# Substitutions in a minibinder against a CBS domain-containing protein

The target is a CBS domain-containing protein from unclassified Euryarchaeota.

Target sequence: MMPDLEEIPRLRKALGLTQTAIARLASVSQSTIVKIEKRQMNPSYDSVRRIMNALQAELKRQEKKALVEQIQSRKVQYVEAKLPLETAVDEMRRWKFSQMPVMHNGHPVGSISDKVINNLILSGRDPKDLARIRVDEVMEPAFPQVDAKAPVELAAGLLRHYDAVLVTSKGEVTGIVTKSDLMKLL

Starting binder sequence: SSVSHTLKLPLEQPDVSHRVARRIKKRFGSRVYAILIPAMEEIEITFVVTPRDGETSEEQRALMEEVKEYLRELVPELLKEHAEAEAANN

Modelled complex:
Amino acid sequence: MMPDLEEIPRLRKALGLTQTAIARLASVSQSTIVKIEKRQMNPSYDSVRRIMNALQAELKRQEKKALVEQIQSRKVQYVEAKLPLETAVDEMRRWKFSQMPVMHNGHPVGSISDKVINNLILSGRDPKDLARIRVDEVMEPAFPQVDAKAPVELAAGLLRHYDAVLVTSKGEVTGIVTKSDLMKLL
Amino acid sequence: SSVSHTLKLPLEQPDVSHRVARRIKKRFGSRVYAILIPAMEEIEITFVVTPRDGETSEEQRALMEEVKEYLRELVPELLKEHAEAEAANN
Repeated sequence: MMPDLEEIPRLRKALGLTQTAIARLASVSQSTIVKIEKRQMNPSYDSVRRIMNALQAELKRQEKKALVEQIQSRKVQYVEAKLPLETAVDEMRRWKFSQMPVMHNGHPVGSISDKVINNLILSGRDPKDLARIRVDEVMEPAFPQVDAKAPVELAAGLLRHYDAVLVTSKGEVTGIVTKSDLMKLL
Repeated sequence: SSVSHTLKLPLEQPDVSHRVARRIKKRFGSRVYAILIPAMEEIEITFVVTPRDGETSEEQRALMEEVKEYLRELVPELLKEHAEAEAANN
């Protein structure tokens, strides 16, 4: 199937390639790329095939090079483990988060989510007990920690099983990645 | 706290590492937390005892021995369940 020629400039620009760069990768002249994108010629099947193959190869290459630091959310809001659960609920409402890391002495020790809160209420727990119950009493395990230079593929695999992945640099948490952040890759 | 233990699992089985962490949290509550650090082909899970006021290092090590004993039973069971689920899908 012959691709829509309008996809060529769209994909090239999305990948951050100059017309000269894609011409080199596809083994066609730069003037050929210019004419195709300006619709000043009907390209041969072989030219379109070379261009599309080069674009697909570059897309695959960039997916392998994408780093977690490039898509992370840098302002990580957290709740302290020993505080009342009500505090975690208030913070989640304030920031409109569905989940948050739980910290103790600067270390991630768990996680809390609206699912945890809802399950407590559905199991018959009085909502007023939120002021009495500590976060660490009901929290889930901490999110996994990946290095900021780790490939996005690693984080994407973890997100099939965890609600979030923490990002570290030099031993410190610098960000968080969720499935929503993966959408930054287009 | 300095009382800890590290377990390594294949990275291809992140479901097993997640389930191990959840089972430890269910069994030991806030007394033990897990740090999960993926590496090239494995994920490291480090379990750390959270000290209580007045608790000695000896008491913390005794708790960690309970964690280790539970892991010895738990980890093979979860790996077996994973392998059986994979076989059933084929």

Every structure and effect described here is computed by a predictive model rather than measured.

## T50E

What happens when the binder's T50, a loop residue with no lasting target contact, becomes glutamate?

Predicted binding is improved, and this mutant becomes the current lead. E50 hydrogen-bonds to the target's H104, which suggests that its carboxylate reaches a polar patch that threonine does not.

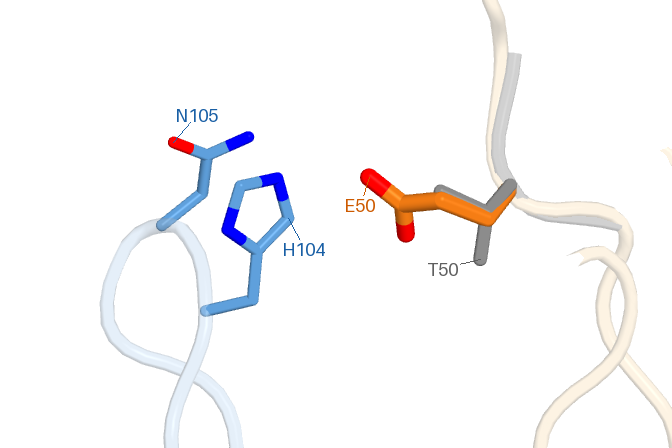
T50E beside target H104 and N105, with the old binder laid onto the new pose, the old side chain gray, the new one orange and target residues blue. In every panel, a dashed line is a polar contact in that particular model; the text goes by what most predictions agree on, which may be fewer bonds.

## L36I

The binder's strand residue L36 rests against target P144 and Y162 and pairs its backbone with Q145. How does isoleucine compare?

Predicted binding is about the same, so leucine stays. I36 keeps those contacts, probably because it offers similar nonpolar bulk. Elsewhere, binder L11 and M40 pick up target L154 and P151, respectively.

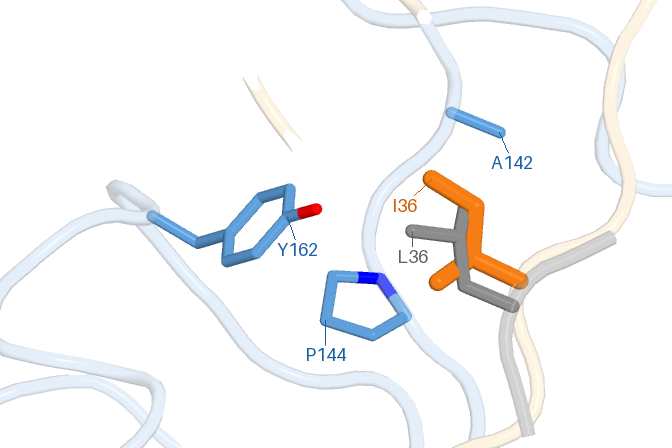
L36I with target A142, P144 and Y162.

## E50Y

What if tyrosine replaces the binder's E50, which hydrogen-bonds to target H104?

The mutant ranks worse, and glutamate is retained. Y50 lies against target H104 and N105 without that bond. An aromatic ring may suit this polar patch less well than a carboxylate, even though binder S30 and Y33 gain hydrogen bonds to target R134 and K82.

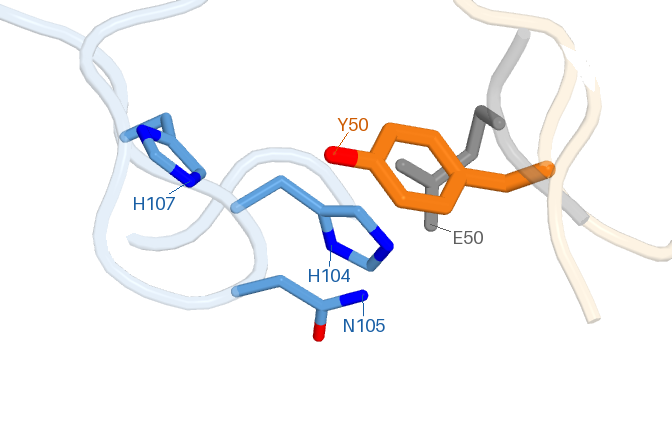
E50Y with target H104, N105 and H107.

## P14T

In the binder's first helix, P14 leans on target H161. What does threonine do here?

The substitution is predicted to be harmless but is not carried forward. T14 touches both H161 and Y162 of the target, so the proline ring appears unnecessary for meeting this surface.

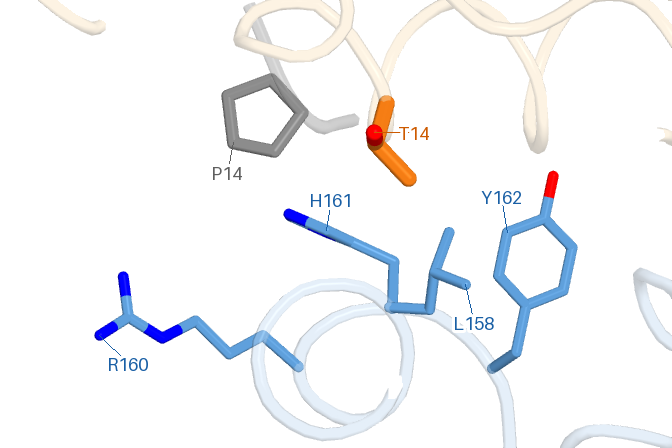
P14T with target L158, R160, H161 and Y162.

## D15N

The binder's next helical residue, D15, only grazes target H161. Does removing its charge with asparagine matter?

Predicted binding is essentially unchanged, and D15 stays. N15 makes the same glancing contact, suggesting that the charge contributes little.

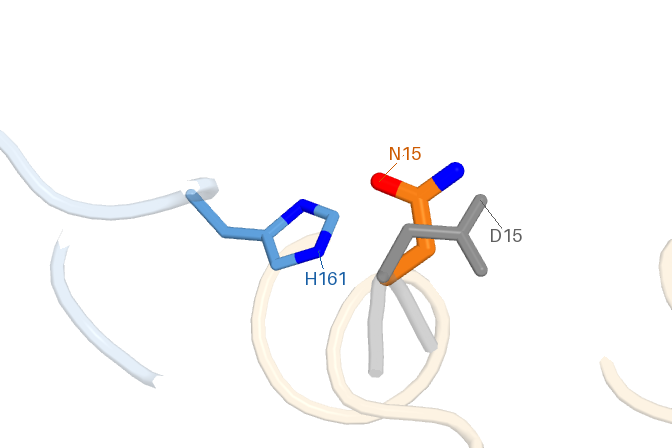
D15N with target H161.

## P14N

How does asparagine fare in place of the binder's helical P14, which sits against target H161?

It is expected to hurt, so the current lead keeps proline. N14 still touches H161, and the contacts do not explain the loss. Asparagine's polar amide might fit here less well than proline or threonine does.

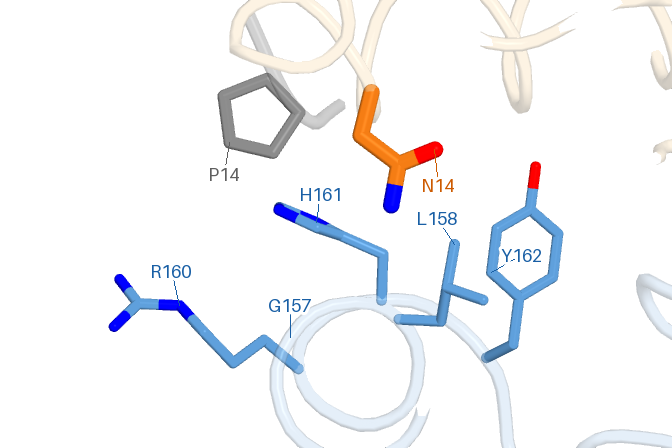
P14N with target G157, L158, R160, H161 and Y162.

## H18K and P38V

The binder's helical H18 lies against target Y162 and hydrogen-bonds to it through its own backbone, while strand residue P38 touches target P144, V146 and L158. What follows from making them lysine and valine?

Predicted binding is greatly improved, and the double mutant becomes the current lead. The binder shifts on the target. K18 keeps the Y162 contacts and adds a hydrogen bond to the backbone of target H161. V38 pairs its backbone with target Q145 and nestles against V146, L154 and L158. Binder K25 and S30 also gain bonds to the target backbone at E137 and D136, while binder R22 leaves target P141.

Unlike proline, valine has a backbone NH to donate, which plausibly extends the strand pairing. Because the substitutions arrive together, neither can take the credit alone.

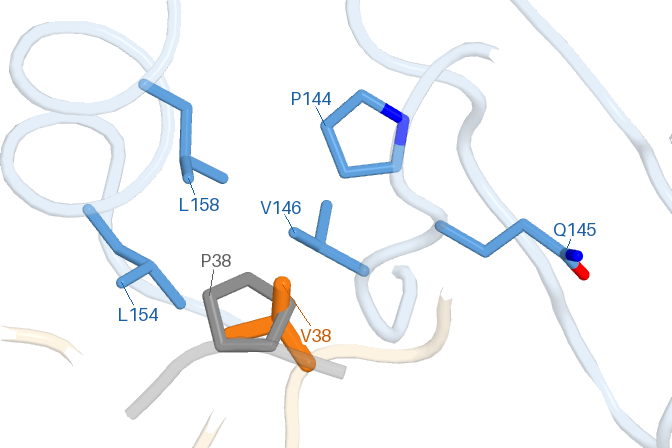
P38V with target P144, Q145, V146, L154 and L158.

## S17V

The binder's helical S17 hydrogen-bonds to target Y162. What is the effect of valine?

The mutant ranks about level with the current lead, which keeps serine. V17 merely brushes Y162, and binder R22 regains target P141. The serine's bond seems dispensable.

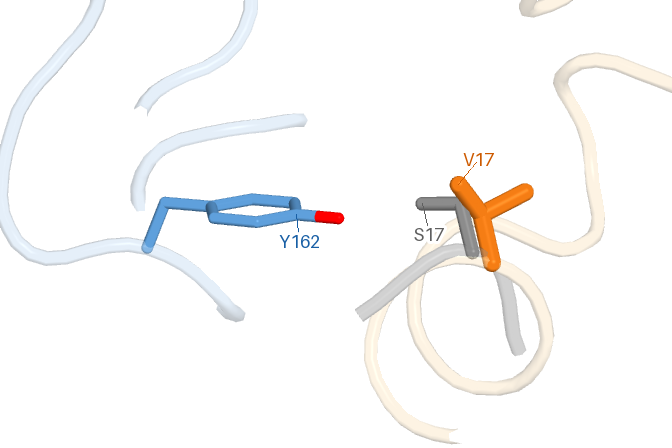
S17V with target Y162.

## E50D

The binder's loop residue E50 now forms a salt bridge with target K82 as well as its bond to H104. What if it is shortened to aspartate?

Predicted binding is about unchanged, and E50 remains. D50 keeps the salt bridge, loses H104 and sits near the like charge of target D136. A polar link to K82 may be enough in this pose.

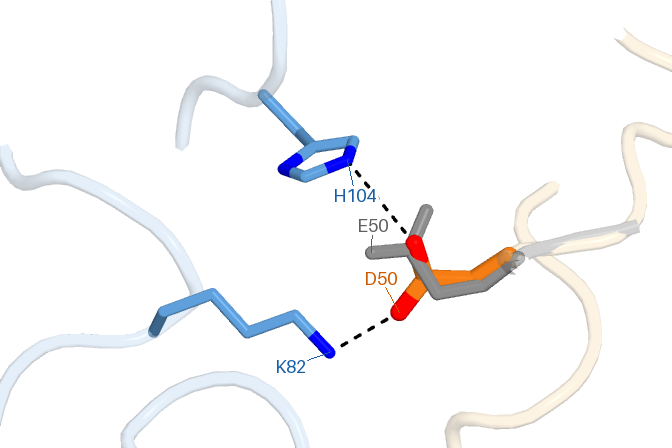
E50D with target K82 and H104.

## S17W and E50N

What happens when binder S17, bonded to target Y162, becomes tryptophan, and binder E50, linked to target K82 and H104, becomes asparagine?

The pair is predicted to be harmless, and the current lead stands. W17 lies against target L158 and Y162, N50 hydrogen-bonds to K82, and binder K18 loses its backbone bond to Y162. Either a neutral amide suffices at position 50, or the tryptophan's packing offsets a loss.

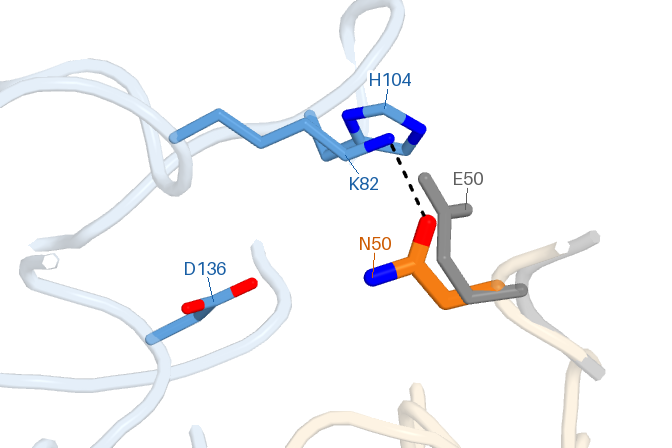
E50N with target K82, H104 and D136.

## A39N

The binder's strand residue A39 has no consistent partner on the target. Does asparagine change anything?

It is predicted to stabilize the complex and joins the current lead. N39 only skims target L154, while binder M40 gains target P151 and binder V38 loses target V146. The end of the strand may settle differently, but these contacts offer no clear explanation.

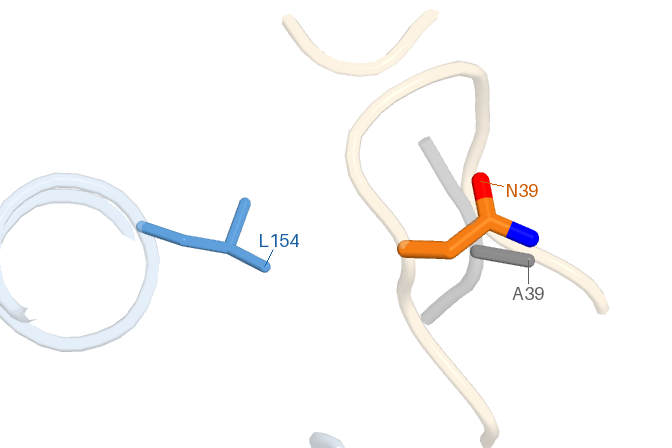
A39N with target L154.

## P14A and K18H

In the binder's helix, P14 touches target H161, and K18 engages target Y162 and the H161 backbone. How do alanine and a return to histidine compare?

The mutant ranks about the same, and neither substitution is kept. A14 still meets H161, and H18 holds Y162 but lacks the bond to H161. That bond therefore looks nonessential, at least alongside alanine.

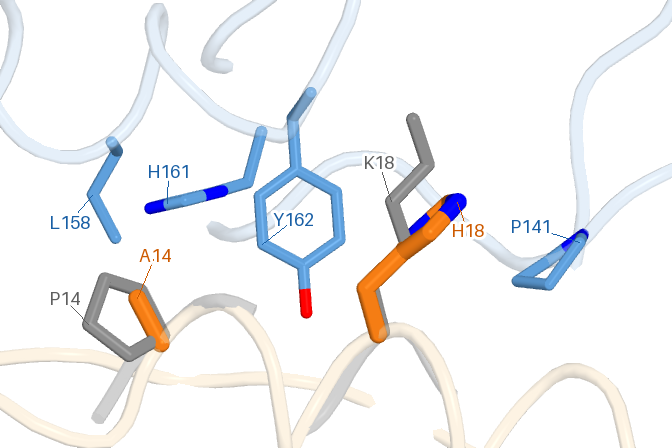
K18H and P14A with target P141, L158, H161 and Y162, the old binder laid onto the new pose.

## K18Q and L36I

What about glutamine for binder K18, bonded to target H161 and Y162, together with isoleucine for binder L36, which meets target P144, Q145 and Y162?

Predicted binding is effectively unchanged, so K18 and L36 stay. Both new residues reproduce the old contacts. Glutamine can donate a hydrogen bond as lysine does, and position 18 seems not to need a positive charge.

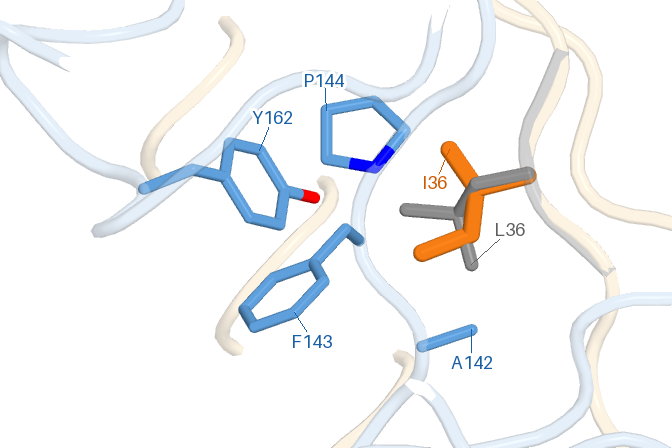
L36I with target A142, F143, P144 and Y162.

## K25L and S30G

The binder's helical K25 and loop residue S30 both hydrogen-bond to target D136, and K25 also touches target M139. What do leucine and glycine do in their places?

Together they are expected neither to help nor to hurt, and they are not adopted. L25 rests on target M139 and P141, while G30 is only lightly in touch with K82, R134 and D136. The lost bonds may be worth little in competition with water, or leucine's nonpolar contact may compensate.

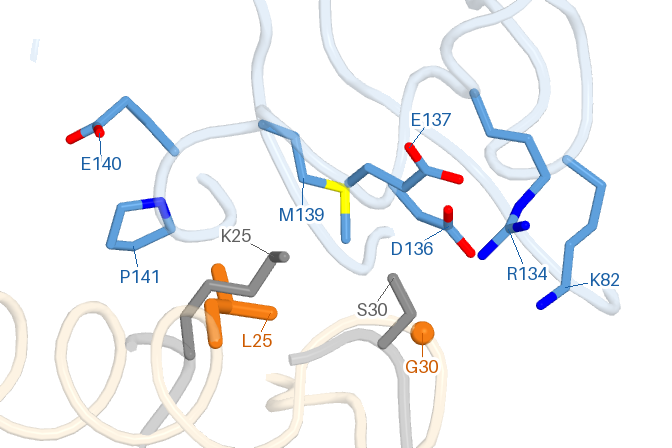
K25L and S30G with target K82, R134, D136, E137, M139, E140 and P141.

## I37Y

The binder's strand residue I37 lies against target Q145. How does the larger tyrosine fare?

It leaves predicted binding about where it is, and isoleucine stays. Y37 also lies against Q145, and binder I35 gains target V109. Both isoleucine and tyrosine suit strands, and this position apparently has room for a ring.

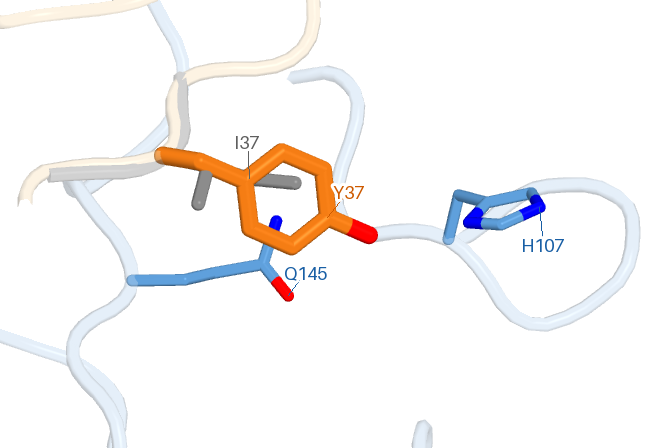
I37Y with target H107 and Q145.

## T50E, H18K, P38V and A39N together

The best design overall carries these four substitutions and ranks far better than the start, with a confidently predicted interface.

Final binder sequence: SSVSHTLKLPLEQPDVSKRVARRIKKRFGSRVYAILIVNMEEIEITFVVEPRDGETSEEQRALMEEVKEYLRELVPELLKEHAEAEAANN

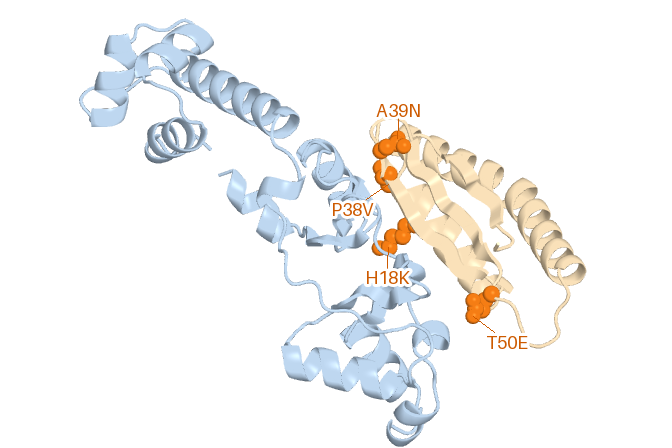
The whole final complex, with the target pale blue, the binder pale orange and the side chains that differ from the start as orange spheres.

## What does this target want from a binder?

The predictions favor a binder strand whose backbone pairs with target Q145 at positions 36 and 38. Leucine or isoleucine at 36 covers target P144 and Y162, and valine at 38 meets target L154 and L158. The large predicted gain comes with replacing P38, although that substitution is only introduced together with H18K. Asparagine is preferred to alanine at 39, beside the binder's M40, which touches target P151 and L154.

The binder's helix covers target H161 and Y162 through positions 14 to 18, while A21, R22 and K25 reach target P141, E140 and M139, respectively. Proline or threonine serves at 14, as does alanine in a double mutant. Lysine, histidine and glutamine all appear acceptable at 18 in the combinations tried.

At binder position 50, the models favor a polar side chain that can bond to target K82 or H104: glutamate, aspartate or, alongside S17W, asparagine. Binder Y33 shares this patch but is never varied. Positions 15, 17 and 37, and 25 and 30 as a pair, tolerate the substitutions tried.

The predictions argue against threonine or tyrosine at 50, asparagine at 14, and the starting combination of H18 and P38, whose proline cannot donate a backbone hydrogen bond to the target's strand.